Substitutions in a nanobody against a YrhB domain-containing protein

The starting design is a 122-residue nanobody that sits against helices and loops of a YrhB domain-containing protein from Nocardiopsis, using all three CDR loops and some framework. All structures and binding effects here are computed, not measured.

Target sequence: MSQLDRESALAKAEEFLASESKEWKHKDIKIIHDKAFQHEGRLIAPYNTVSYLNTGKMEHGLVGNVPIEVDMETGECEFIDIMKVLDYRDMGYPI

Starting design: QVQLQESGGGLVQAGGSLRLSCAASGTTYIIYIMGWYRQAPGKEREFVATIYFDGYPEYADSVKGRFTISRDNAKNTVYLQMNSLKPEDTAVYYCAVWVYDPRRPGVFEDYWGQGTQVTVSS

Modelled complex:
């Protein structure tokens, strides 16, 4: 019972994203809460620009961005390895 | 510093075909995504197609079924086969690549070509 709940893990991902994206060209970047999923003790949190999320226009969004992974036990965050994106897609996750 | 060399543009009659190529050089890192965008006069640049390192393609609705994107990872080259061309496909087509640097997770560097003109006459 020491694991984070989903809301707490998403909050950790939001904090991490805000910190890491300070110098990015795009601003207003948000975690896509309803696409986040858990796998083997990790919450996988995709994100994109508010403009893309509101309009669906790929021209306004991030391209190639890899999701954030939150360790549900420790709350530690990192960007996932690019090969994990492919693995999750092959498993059928919405990534 | 990644350099992009586009080729294959030109003038073609409606219903015709063109094949664009874009070769990337100057990096040893994975080019995770390669793609094509286009810009017609007076319009904002729009998405045409992208292809992931594993060969997974995405297309704008306006080109689905007519355009095919592919890549050769050994040559770091992306191709766009454009069939059934229409006058509304007239634009400058830009190659773009997104390079993944494993030393800086989450950071992608995007690089853009100079553009190649595609003109489709009616």
């Amino acid at each position: 019972m020491s694991q984070l709940d989903r809301e707490s893990a998403l909050a950790k991902a939001e904090e991490f994203l805000a910190s890491e994206s300070k110098e990015w060209k795009h601003k207003d970047i948000k975690i896509i809460h309803d696409k986040a999923f858990q796998h083997e003790g990790r919450l996988i949190a995709p994100y994109n620009t508010v403009s893309y999320l509101n309009t669906g226009k790929m021209e306004h969004g991030l391209v190639g961005n890899v999701p954030i992974e939150v360790d549900m036990e420790t709350g530690e965050c990192e960007f996932i390895d690019i090969m994990k994106v492919l693995d999750y897609r092959d498993m059928g996750y919405p990534i | 510093q990644v350099q992009l060399q586009e080729s294959g543009g030109g003038l073609v009659q409606a219903g015709g075909s063109l094949r664009l190529s874009c070769a990337a050089s100057g990096t040893t890192y994975i080019i995770y995504i390669m793609g094509w965008y286009r810009q017609a006069p007076g319009k904002e640049r729009e998405f045409v197609a992208t292809i992931y390192f594993d060969g997974y393609p995405e297309y704008a609705d306006s080109v689905k079924g007519r355009f095919t994107i592919s890549r050769d990872n050994a040559k770091n080259t992306v191709y766009l086969q454009m069939n059934s061309l229409k006058p509304e496909d007239t634009a400058v087509y830009y190659c773009a690549v997104w390079v993944y640097d494993p030393r800086r997770p989450g950071v992608f560097e995007d690089y853009w070509g100079q553009g190649t003109q595609v003109t489709v006459s009616s």

Numbering is sequential along each chain. In CDR1, Y32 and I33 cover target V63, G64 and I82. In CDR2, D54 forms a salt bridge with target R89. CDR3 reaches target V63, G64, V66, F79 and I82, and its D110 pairs with target K25. Framework residues meet target M58, E59 and H60. Each variant is compared with the parent sequence, the best design so far. Residues belong to the binder unless marked as the target's.

1. Problem: Give a verdict on F108L: tighter, looser or the same predicted binding? Solution: Much tighter. In CDR3, F108 lies against target G64 and V66, while L108 keeps only G64. The smaller side chain may let the loop settle: G106 gains a backbone hydrogen bond with target V66, and V107 reaches target L62. Although D54 loses its salt bridge, this becomes the parent sequence.

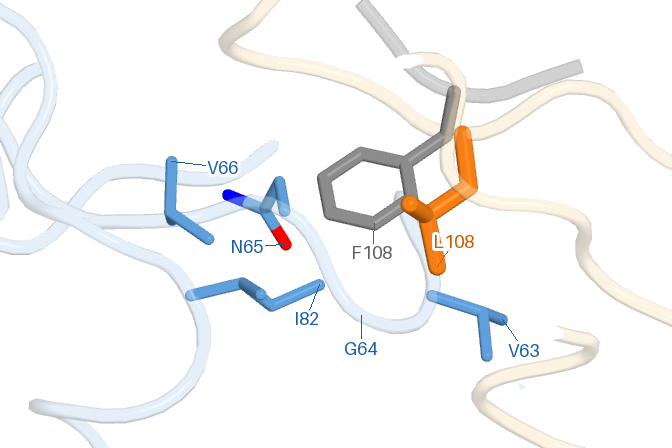
F108L, with the old side chain gray, the new one orange, and target V63, G64, N65, V66 and I82 blue. Throughout, dashed lines are the polar contacts of just the one model drawn; the discussion ignores those that don't recur across predictions.

2. Problem: How does V107N affect predicted recognition of the target? Solution: It looks essentially the same. V107 touches target W24 and L62. Polar asparagine keeps only W24, and the bond from G106 to target V66 disappears, at surprisingly little cost. The parent sequence stays.

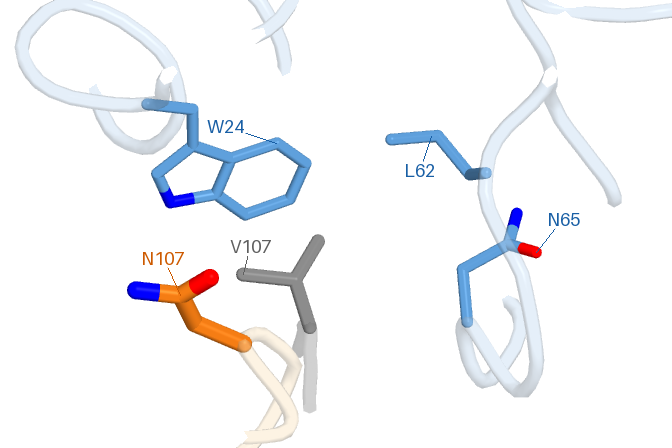
V107N beside target W24, L62 and N65.

3. Problem: Are D54N and V107H together predicted to be deleterious? Solution: Yes, strongly, and neither is kept. N54 still touches target L86 but lacks a charge to complement nearby target R89, which now pairs with binder E58. H107 hydrogen-bonds to target W24 but leaves target L62. Either substitution could be responsible.

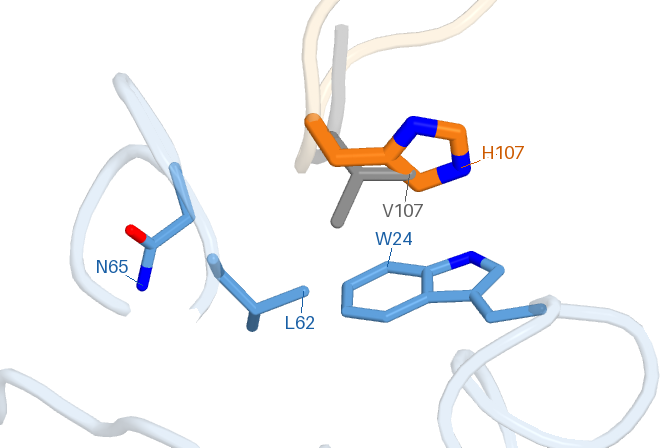
V107H beside target W24, L62 and N65.

4. Problem: If F53I and V107I were the only differences from the parent sequence, would predicted binding remain the same? Solution: No, it would increase, and both carry forward. In CDR2, F53 has no lasting contact, whereas I53 grazes target L86. I107 retains valine's hydrophobic contacts with target W24 and L62. The salt bridge from D54 to target R89 returns, which may explain the gain.

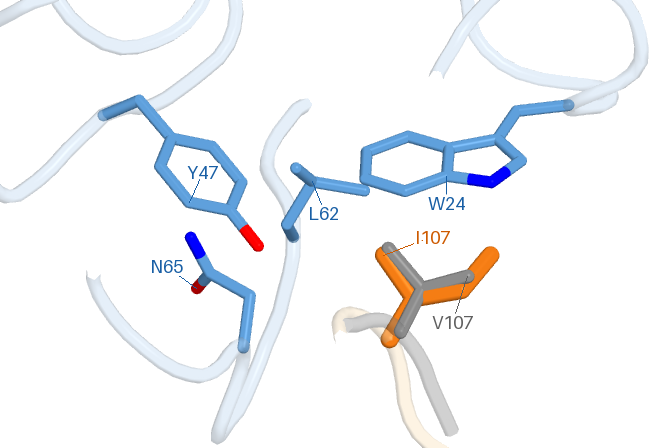
V107I among target W24, Y47, L62 and N65.

5. Problem: Does Y32F give tighter, looser or unchanged binding in the model? Solution: Tighter, so it joins the parent sequence. Y32 rests on target I82 and L86; F32 adds target V85, and Y52 gains contact with target L86. This hydrophobic helix face probably suits a ring without a polar hydroxyl.

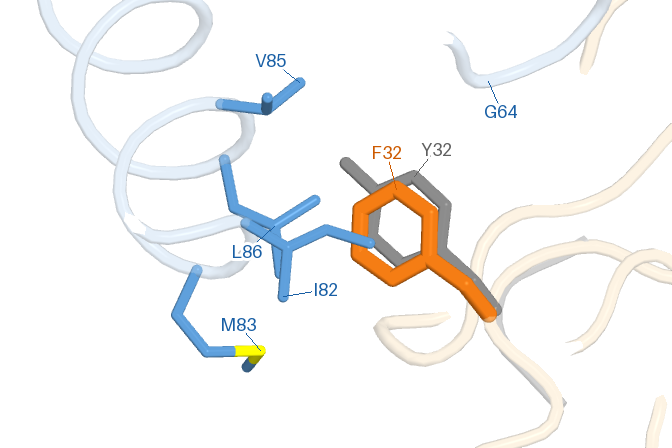
Y32F near target G64, I82, M83, V85 and L86.

6. Problem: What do Y52F and Y100F together do to predicted recognition? Solution: It suffers badly, and the parent sequence stays. In CDR2, F52 keeps tyrosine's contact with target L86 and adds target I82. In CDR3, F100 loses the hold Y100 has on target I82. F32 also trades target V85 and L86 for M83. The pair alone cannot show which missing hydroxyl matters.

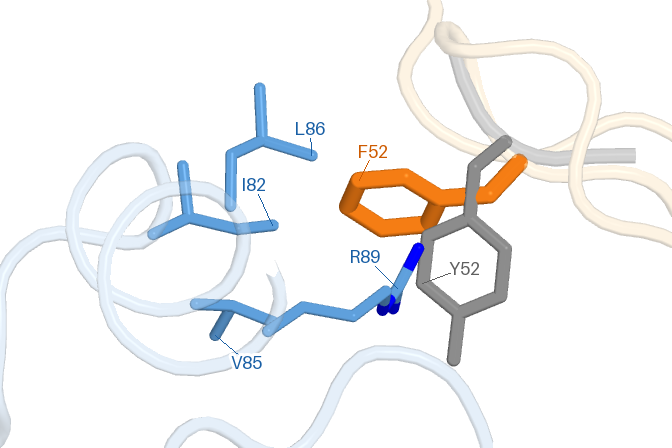
Y52F near target I82, V85, L86 and R89.

7. Problem: Is Y52F alone deleterious to predicted binding? Solution: Yes, severely, and it is dropped. Both rings touch target L86, but F32 again slips from target V85 and L86 toward M83. The hydroxyl may help position the loops, although no hydrogen bond from it to the target is seen.

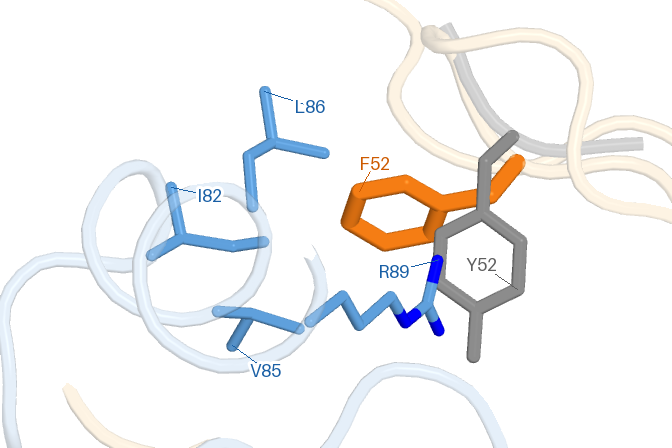
Y52F alone, near target I82, V85, L86 and R89.

8. Problem: With I30L and I33V, would predicted binding remain the same? Solution: No, it would increase, and both enter the parent sequence. I30 makes no persistent contact, while L30 brushes target I82 and M83. V33 touches target V63, as isoleucine does, and F32 gains target G64. CDR1 seems to fit more snugly, though the credit cannot be divided.

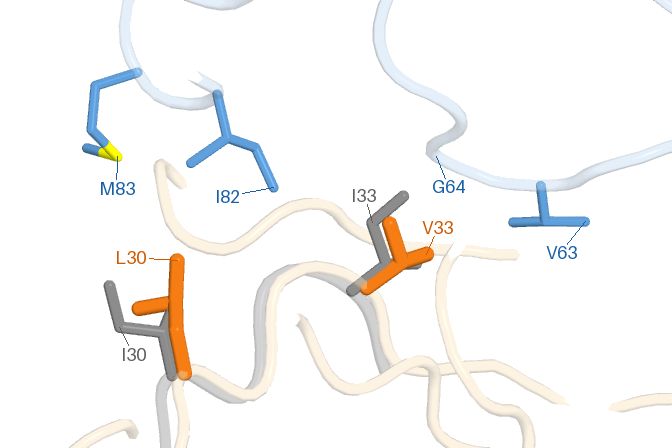
I33V and I30L near target V63, G64, I82 and M83.

9. Problem: Give a verdict on V33E with Y52K: is predicted binding tighter, looser or the same? Solution: Looser, so neither is kept. E33 still meets target V63, putting a charge against a hydrophobic side chain. Y52 now rests on target R89, whereas K52 only skims target L86 and R89, bringing like charges near each other. F32 loses target G64. Either new charge could be costly.

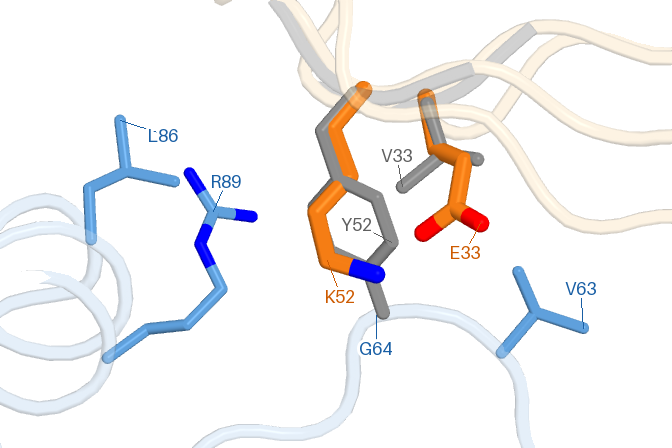
Y52K and V33E near target V63, G64, L86 and R89.

10. Problem: How does Y56W affect recognition in the model? Solution: It is essentially unchanged, and the parent sequence stays. Both rings at this CDR2 position lie against target R89. Aromatic faces suit arginine, and the larger ring finds no additional partner.

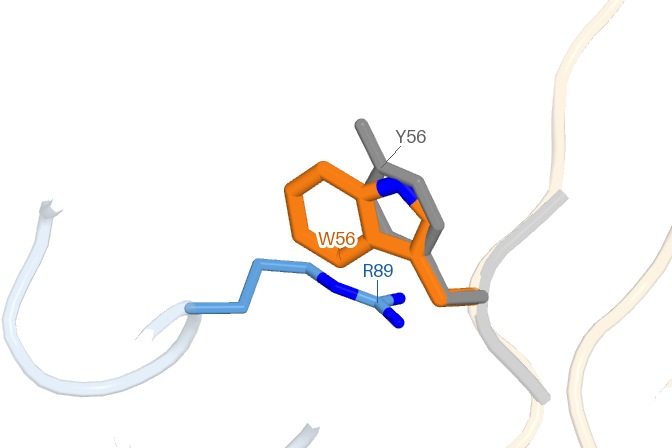
Y56W beside target R89.

11. Problem: Is G106F predicted to be deleterious? Solution: Yes, highly, and it is discarded. The G106 backbone hydrogen-bonds to target Y47 and V66. F106 exchanges those bonds for packing against target W24 and F79. Meanwhile, P105 loses target F79, I107 loses target L62, and F32 loses target G64. The ring probably displaces the loop.

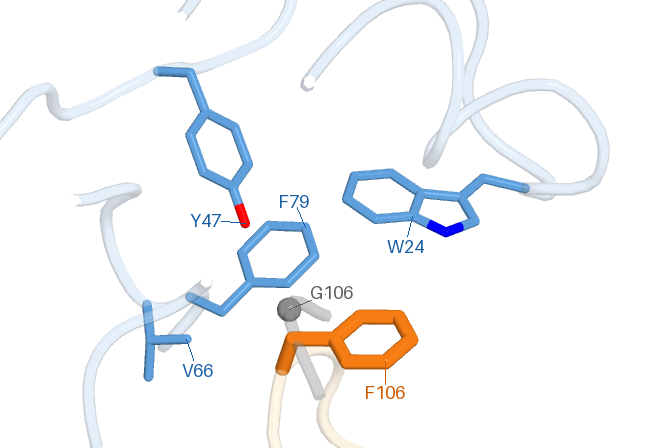
G106F among target W24, Y47, V66 and F79.

12. Problem: If only F32Q and Y56S differed from the parent sequence, would predicted binding hold steady? Solution: No, it would fall sharply, so neither carries forward. F32 spans target G64, I82, V85 and L86, while polar Q32 keeps only I82. S56 replaces ring packing on target R89 with a hydrogen bond. Lost hydrophobic coverage is a plausible cause, but neither substitution is tested alone.

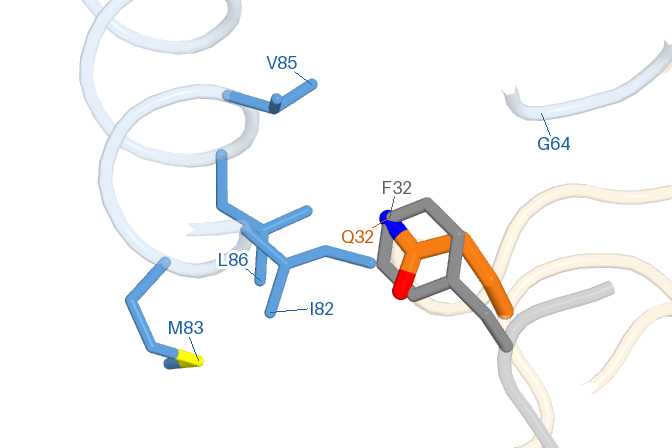
F32Q near target G64, I82, M83, V85 and L86.

13. Problem: Is G106V modelled as tighter, looser or the same? Solution: Much looser, and the parent sequence stays. Like phenylalanine, valine touches target W24 and F79 but forfeits both backbone hydrogen bonds, and P105 again leaves target F79. The loop apparently needs glycine's small size or flexibility.

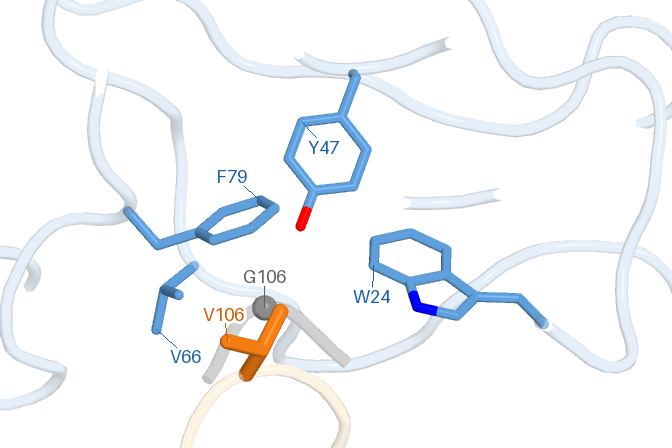
G106V among target W24, Y47, V66 and F79.

14. Problem: What does Y100F alone do to predicted recognition? Solution: Essentially nothing, and Y100 stays. Either ring contacts target I82, so this hydroxyl seems dispensable. That supports Y52F as the source of the loss in variant 6.

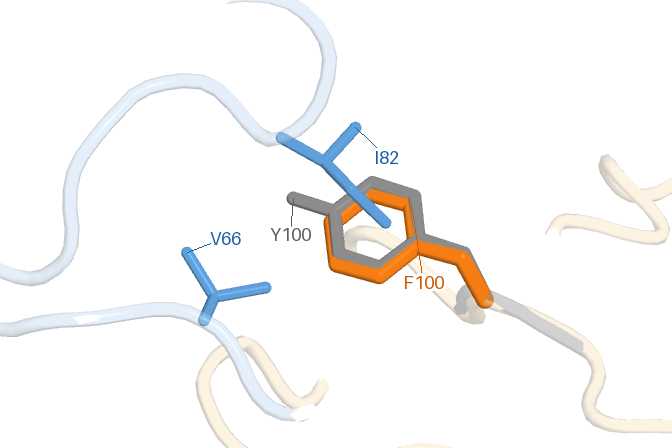
Y100F near target V66 and I82.

15. Problem: Is I107V deleterious in the model? Solution: No, it is neutral, and I107 stays. Both side chains touch target W24 and L62. This hints that F53I drives the gain in variant 4, although the surrounding sequence now differs.

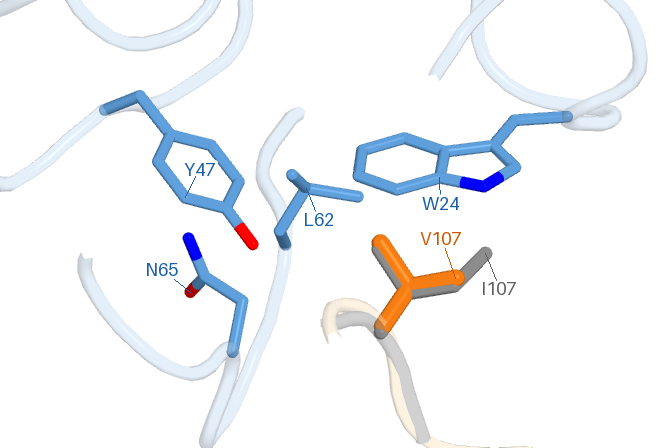
I107V among target W24, Y47, L62 and N65.

16. Problem: With E58N and D110E, would predicted binding remain the same? Solution: Yes, roughly, and the parent sequence stays. Binder E58 only grazes target M58, and N58 has no stable contact. E110 preserves aspartate's salt bridge with target K25, suggesting that charge matters more than length. G106 loses its bond to target Y47 without evident penalty.

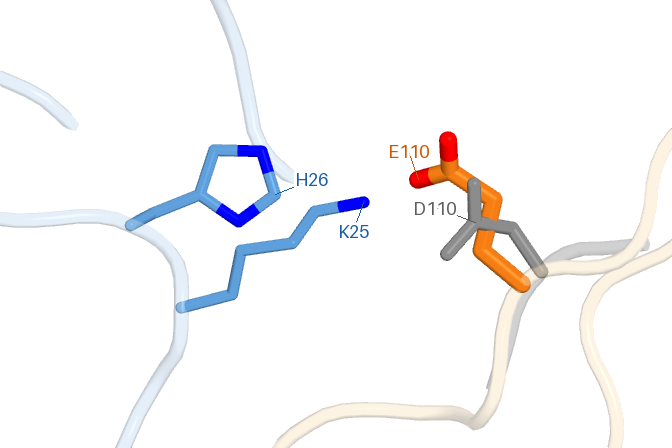
D110E beside target K25 and H26.

The best design overall is variant 8, carrying I30L, Y32F, I33V, F53I, V107I and F108L. It is predicted to bind far better than the start, with a confidently modelled interface.

Final design: QVQLQESGGGLVQAGGSLRLSCAASGTTYLIFVMGWYRQAPGKEREFVATIYIDGYPEYADSVKGRFTISRDNAKNTVYLQMNSLKPEDTAVYYCAVWVYDPRRPGILEDYWGQGTQVTVSS

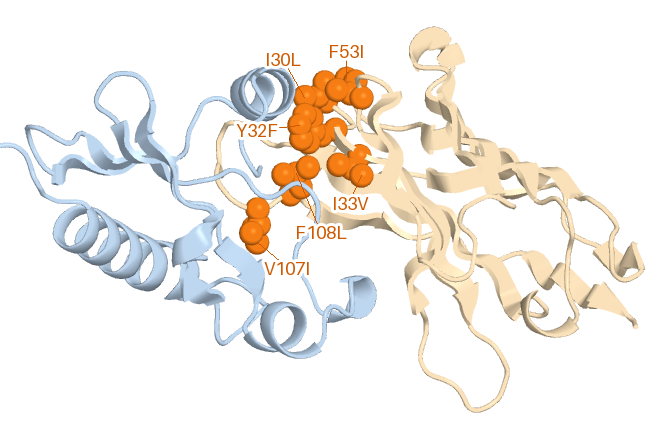
The final complex, with the target pale blue, the binder pale orange, and side chains that differ from the start as orange spheres.

For this target, the predictions favor hydrophobic coverage of V63, G64, I82, V85 and L86, supplied by binder F32, V33, L108 and either tyrosine or phenylalanine at 100. Around target R89, they favor tyrosine at 52, with D54 for a salt bridge and an aromatic ring at 56. In CDR3, they favor glycine at 106, whose backbone can meet the target's at V66. Position 107 accepts isoleucine or valine against target W24 and L62, and 110 accepts either acidic residue opposite target K25. Framework Y37, E44 and F47 contact target M58 to H60 but remain untested. The predictions argue most clearly against adding a side chain at 106, removing the hydroxyl at 52, or keeping phenylalanine at 108. With less certainty, since the substitutions come in pairs, they discourage polar or charged residues at 32 and 33, and removing the charge at 54.